A binder for this site on a YCII-related domain-containing protein from Cellulomonas had to grip a surface with few large side chains to hold. Much of the site was a helix rich in alanine, with acidic residues near both ends and strands alongside. The chemical problem was to cover a shallow, largely nonpolar face while accommodating the charges around it.

Target sequence: MTTATHLVLLRGDERAWEARTDDELAANSAAHVRFTALAAERGHTIVRGEELGPTALGKVVRRRAGTTTSVSDGPFGETTEIVGGLYLVATTDVDDLAALIADTLNEDAEIRPLVLHP

Starting binder, a 74-residue minibinder: PEDNAMAQFFIDLAEGKLSRIRRRVKDPESRRGIAGLAREAVEIFIRAMPEELSPRQRRALDRLLDEFAAIERE

Computed backbone of the complex, before any changes:
Amino acid sequence: MTTATHLVLLRGDERAWEARTDDELAANSAAHVRFTALAAERGHTIVRGEELGPTALGKVVRRRAGTTTSVSDGPFGETTEIVGGLYLVATTDVDDLAALIADTLNEDAEIRPLVLHP
Amino acid sequence: PEDNAMAQFFIDLAEGKLSRIRRRVKDPESRRGIAGLAREAVEIFIRAMPEELSPRQRRALDRLLDEFAAIERE
């Protein structure tokens, strides 16, 4: 059974990410390969992972209390950090997952438990 | 057994890494170092999931292990 329990959101500065050299991209890619392998070894099952495209190719939908909904192109305009990727992970030890991310990845991360809906 | 989705995600990630090393990483020390880390990661993954790999996934991992090791020895 491989039902995910947590979502990992990888955050960072899109301009900095776009400025990376080929060597920096290769090092970052190697870090994610290593993270994935160590996660499996330590009992964290990566159910799915996705890299997200540029925010300019995305859409932003906003709602405000008492106003109409708007739709615009990305990025979500009030933050300097964006989500660049995600992992869906099945784990029973979120503290260990967080420690592993800290030891292996060069991106900021937010880990949120998933809510099952009946 | 059928392909394992987690293993396939890892294999695809590692194959992309191999391709990037071959095409983009020119500095010999960087090539060897990055390939060594990738080889270690493949070994760890195989150790973690020995019974859950399809035959074609096992062959892909074994090939990746050999290819990274060859670059590491350059």

All structures and binding effects described here were computed, and none was measured.

The starting design, which served as the first lead, laid two helices against the site. In the first, Phe9 reached the target's strands, while Phe10, Leu13 and Lys17 followed its helix. The second contributed Ile34, Ala41, Ile44, Phe45, Arg47 and Ala48. Mutations below always refer to the binder.

The first variant, Arg47 to His, left predicted binding about the same. Arginine had formed a salt bridge with the target's Glu41, whereas the shorter histidine made no steady contact. The ion pair apparently contributed little, as is common near solvent, and Arg47 stayed.

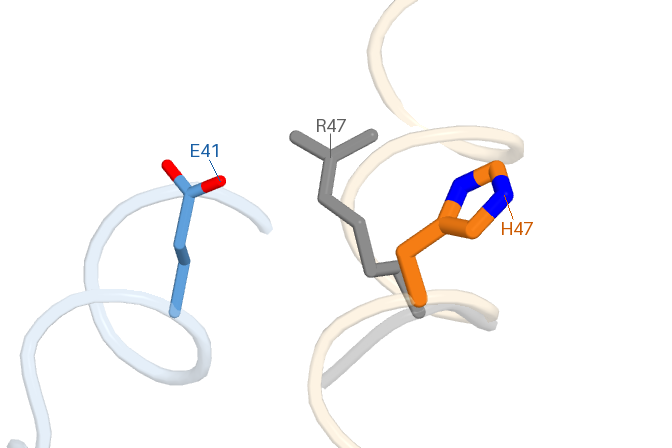
Arg47 to His beside target Glu41, with the old side chain gray, the new one orange and target residues blue. These views use one predicted model apiece and draw its polar contacts as dashes; some don't hold up in repeat predictions, and the text doesn't count them.

Ala48 to Glu weakened predicted binding. Alanine had rested against the target's Ala40 and Glu41, and the variant could not be placed with confidence. Repulsion between the new carboxylate and that glutamate was a plausible cause. The mutation was dropped.

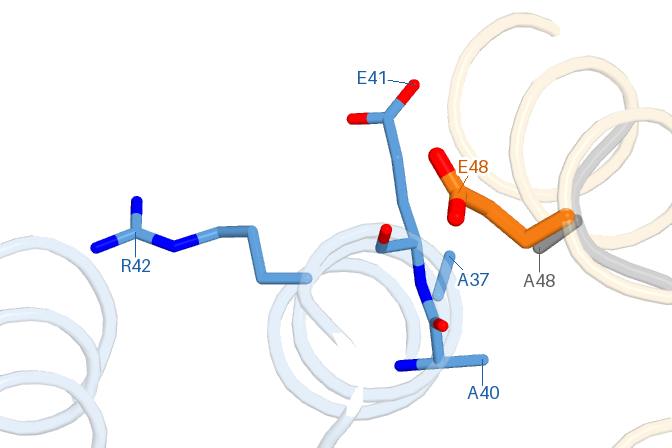
Ala48 to Glu, overlaid on the earlier pose near target Ala40 and Glu41.

Predicted binding was also weaker with Ile44 to Leu and Ala48 to Leu together. Ile44 had fitted against the target's Ala37, Leu38 and Glu41, one helical turn from binder position 48. No reliable arrangement emerged for the variant. Altered branching at 44 or a poor fit at 48 could have been responsible, and neither mutation was kept.

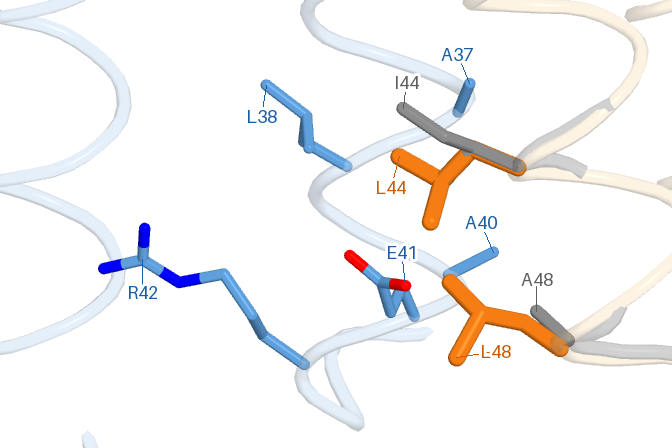
Ile44 to Leu and Ala48 to Leu, overlaid on the earlier pose near target Ala37, Leu38, Ala40 and Glu41.

Ala41 to Asn gave weaker predicted binding. This second-helix alanine had put its methyl group against the target's Val33 and Arg34. The variant's placement was uncertain, but a larger, polar amide may have been hard to accommodate so close to the target helix.

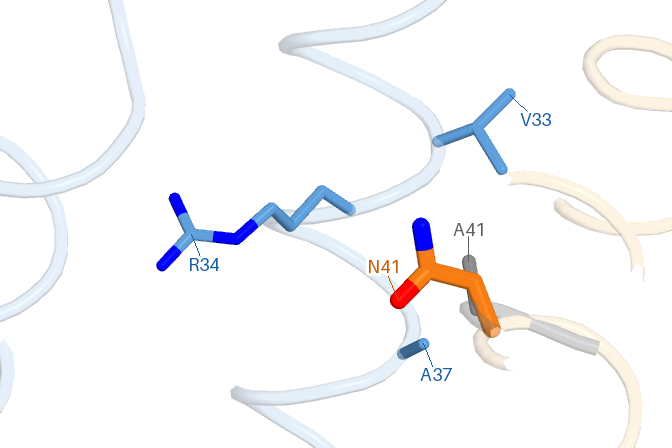
Ala41 to Asn near target Val33, Arg34 and Ala37.

At the same position, Ala41 to Glu weakened predicted binding too. Although glutamate could in principle pair with the target's Arg34, no dependable binding geometry appeared. The two results suggested a need for a small or nonpolar side chain, without separating size from polarity. Ala41 remained.

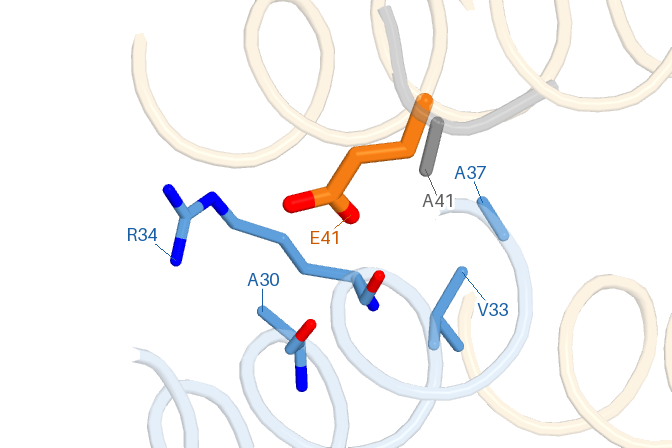
Ala41 to Glu near target Ala30, Val33, Arg34 and Ala37.

Combining Glu2 to Leu with Met6 to Gln made predicted binding stronger. Position 2, in a loop, had no steady target contact in either form, and Gln6 lay against the target's Thr45 as methionine had. The contacts therefore did not explain the gain, and neither mutation could be credited alone. This variant became the current lead.

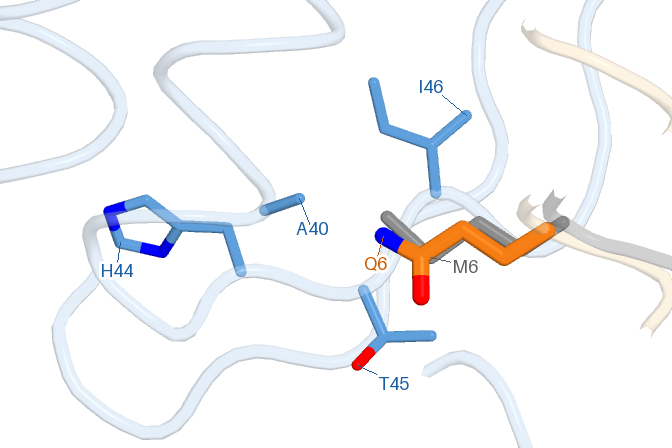
Met6 to Gln near target His44, Thr45 and Ile46.

Gln6 to Gly made no appreciable difference to predicted binding. The Thr45 contact disappeared, and glycine only grazed the target's Ile46. Meanwhile the binder's Phe9 picked up the target's Arg48, and Leu13 picked up its Thr36, which may have compensated. The glutamine side chain seemed dispensable, but the current lead retained it.

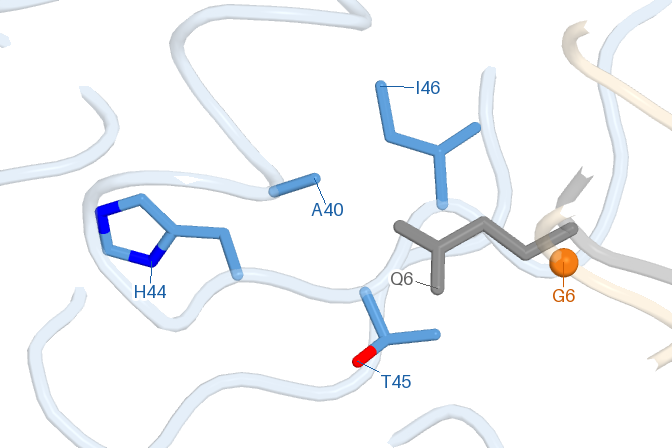
Gln6 to Gly near target His44, Thr45 and Ile46.

With Ala14 to Lys, predicted binding was much weaker. This first-helix alanine had only brushed the target's Val33, and the lysine variant had no trustworthy placement. A positive charge near nonpolar Val33 and the target's Arg34 might have been unfavorable, though so slight an original contact offered little explanation. Alanine was kept.

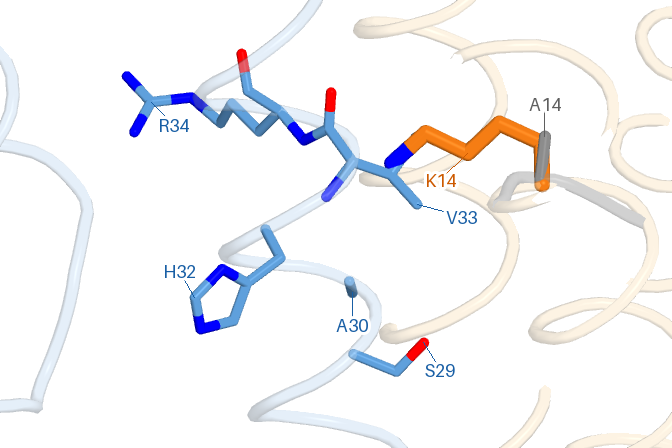
Ala14 to Lys, overlaid on the earlier pose near target Ala30, Val33 and Arg34.

Ile34 to Phe strengthened predicted binding. Both side chains lay on the target's Ala26 and Ala27, but a flat ring could plausibly cover those small residues more fully. Elsewhere, the binder's Phe10 and Leu13 gained contact with the target's Thr36, and its Ala41 lost contact with the target's Arg34. A close approach between like charges, binder Asp27 and target Asp23, also disappeared, so the benefit may have been spread across the interface. Phe34 entered the current lead.

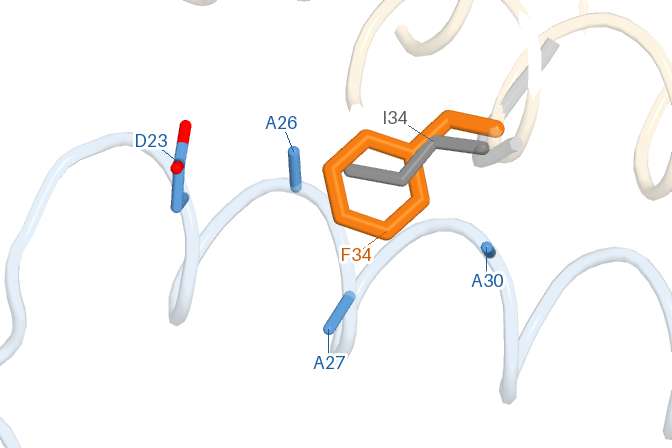
Ile34 to Phe near target Asp23, Ala26, Ala27 and Ala30.

Leu37 to Ile, one turn further along the second helix, gave stronger predicted binding. Leucine had made no steady target contact, whereas isoleucine settled against the target's Arg34. Branching closer to the backbone may have helped it reach the arginine, whose stem offers a hydrocarbon surface. Ile37 was carried forward.

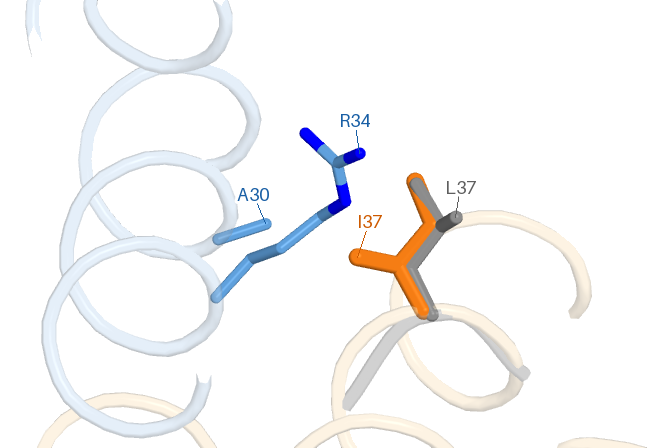
Leu37 to Ile near target Ala30 and Arg34.

Lys17 to Leu made predicted binding much stronger. In the first helix, lysine had stretched across the target's Ser29, Ala30 and Val33 and donated a hydrogen bond to the backbone of its Ala26. Leucine gave up that bond but covered the same three residues. This mostly nonpolar patch probably favored a side chain that could be buried without stripping water from a charge. The variant became the current lead.

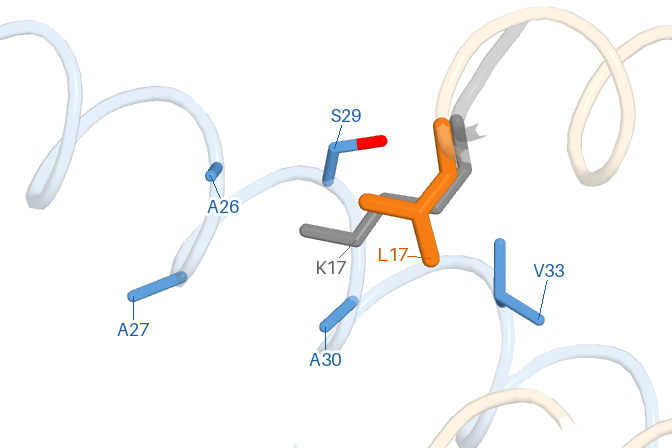
Lys17 to Leu near target Ala26, Ser29, Ala30 and Val33.

Predicted binding was essentially unchanged by Phe34 to His. Phenylalanine by then touched the target's Asp23 as well as Ala26 and Ala27. Histidine still covered both alanines and hydrogen-bonded to the aspartate, while the binder's Leu17 gained contact with Ala26. Either flat ring appeared to suit this spot, and Phe34 stayed.

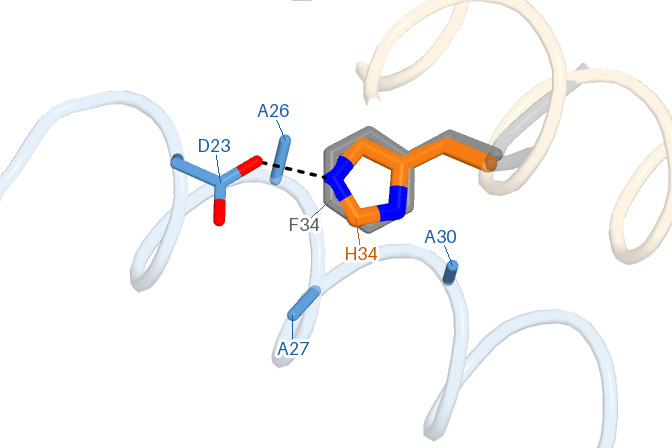
Phe34 to His near target Asp23, Ala26 and Ala27.

Ala14 to Glu left predicted binding about level. Glutamate made fuller contact with the target's Val33 than alanine had, but was not adopted. Its tolerance argued against size alone as the problem with lysine and pointed toward the sign of the charge. That inference was tentative, because the lead had changed between the two variants.

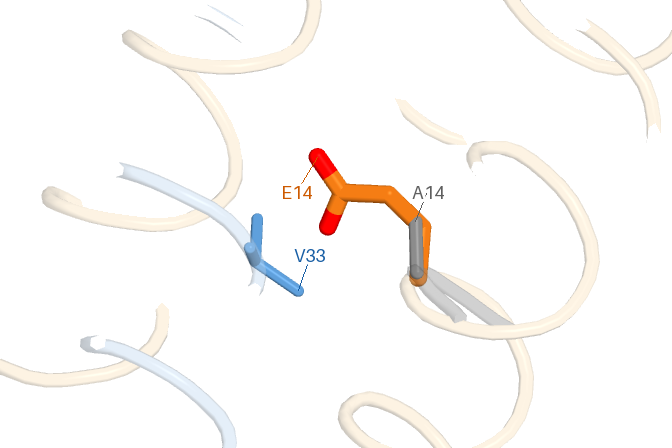
Ala14 to Glu beside target Val33.

Phe45 to Leu had little effect on predicted binding. The ring had rested on the target's Ala37 and Ala40, which leucine scarcely reached. A new contact between the binder's Phe9 and the target's Thr36 may have offset the loss. An aromatic residue seemed unnecessary here, although the current lead kept it.

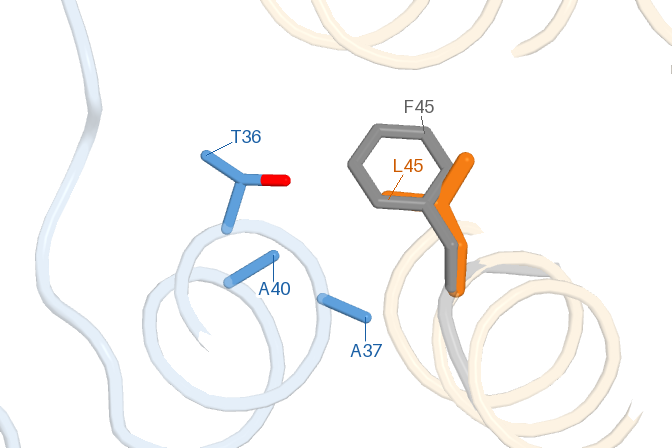
Phe45 to Leu near target Thr36, Ala37 and Ala40.

Leu17 to Phe neither strengthened nor weakened predicted binding noticeably. The ring added the target's Ala26 to leucine's contacts with Ser29, Ala30 and Val33. The binder's Arg20 gained a hydrogen bond to Ser29, but its Phe34 lost touch with the target's Asp23. Nonpolar character appeared to matter more than extra size, and Leu17 remained.

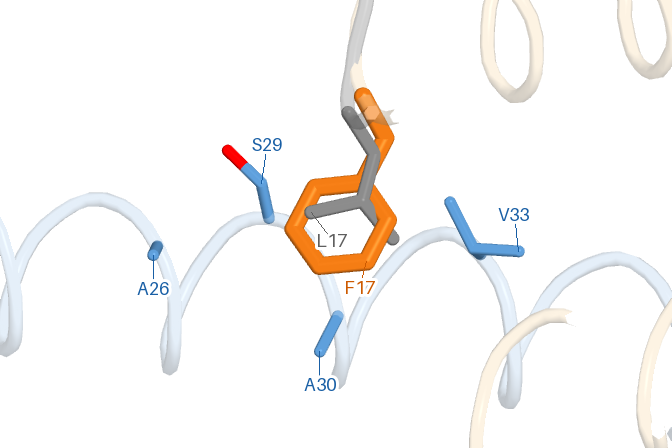
Leu17 to Phe near target Ala26, Ser29, Ala30 and Val33.

With Arg24 to Asn, predicted binding held roughly steady. Asparagine still touched the target's Asp22 but could not reproduce arginine's salt bridge, and a hydrogen bond from binder Ser30 to target Asp23 was also lost. These polar links at the edge of the site seemed to add little. Arg24 was retained.

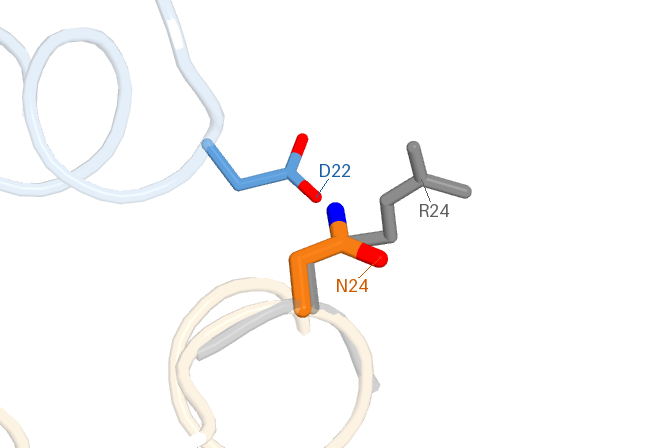
Arg24 to Asn beside target Asp22.

Ala48 to Lys produced no clear change in predicted binding. Lysine stayed against the target's Glu41, without a salt bridge, and lost alanine's contact with Ala40. The binder's Ile44 also lost the target's Leu38. A long side chain could thus fit, consistent with charge repulsion in the earlier glutamate variant, although that had been made on a different lead. Ala48 stayed.

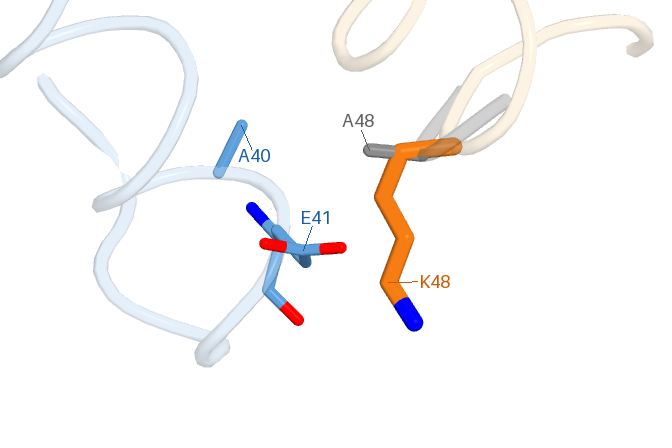
Ala48 to Lys near target Ala40 and Glu41.

The reversion Ile37 to Leu left predicted binding much as it was. Isoleucine's contacts with the target's Ala30 and Arg34 vanished, while the binder's Leu17 gained the target's Ala26. The earlier advantage of isoleucine did not show here, perhaps because it mattered less once Leu17 covered the neighboring patch. The current lead kept Ile37.

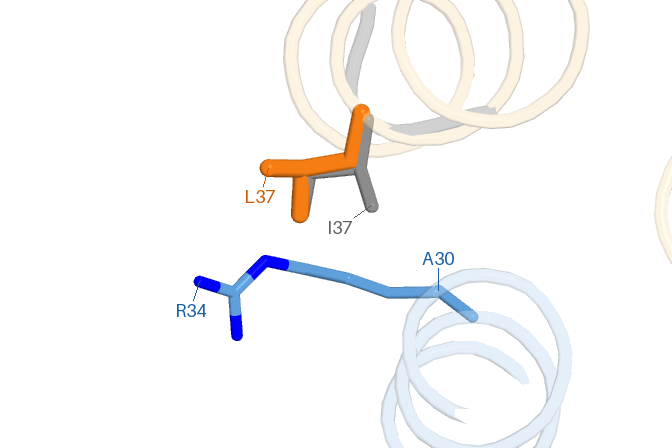
Ile37 to Leu near target Ala30 and Arg34.

The best design overall carried Glu2 to Leu, Met6 to Gln, Lys17 to Leu, Ile34 to Phe and Leu37 to Ile. Its predicted binding was much stronger than that of the starting design, and its interface was modelled with confidence.

Final binder sequence: PLDNAQAQFFIDLAEGLLSRIRRRVKDPESRRGFAGIAREAVEIFIRAMPEELSPRQRRALDRLLDEFAAIERE

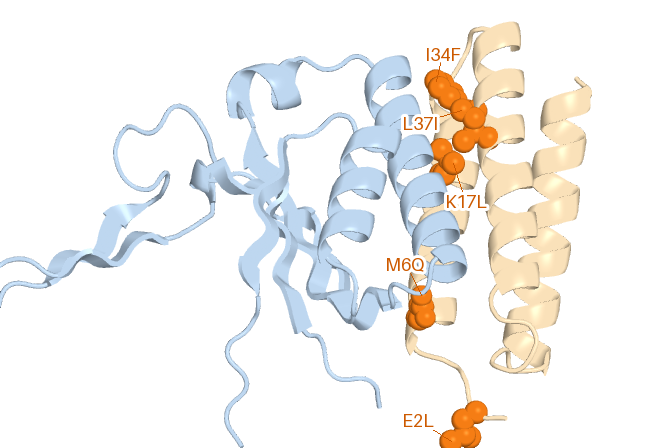
The whole final complex, with the target pale blue, the binder pale orange and side chains that differ from the start as orange spheres.

Overall, the predictions favored close, largely nonpolar coverage of the target helix. The clearest preference was for leucine or phenylalanine at binder position 17, over the target's Ser29, Ala30 and Val33. They also favored a flat ring at 34 over the target's Ala26 and Ala27, alanine at 41 against its Val33 and, less consistently, isoleucine at 37 beside its Arg34. The binder's Phe9, Phe10, Leu13 and Ile44 supplied further hydrophobic contact, although none was varied alone, and position 45 accepted either phenylalanine or leucine.

Salt bridges from binder positions 24 and 47 appeared optional. The predictions argued against lysine at 14 or 17, asparagine or glutamate at 41, leucines at 44 and 48 together, and a negative charge at 48 facing the target's Glu41.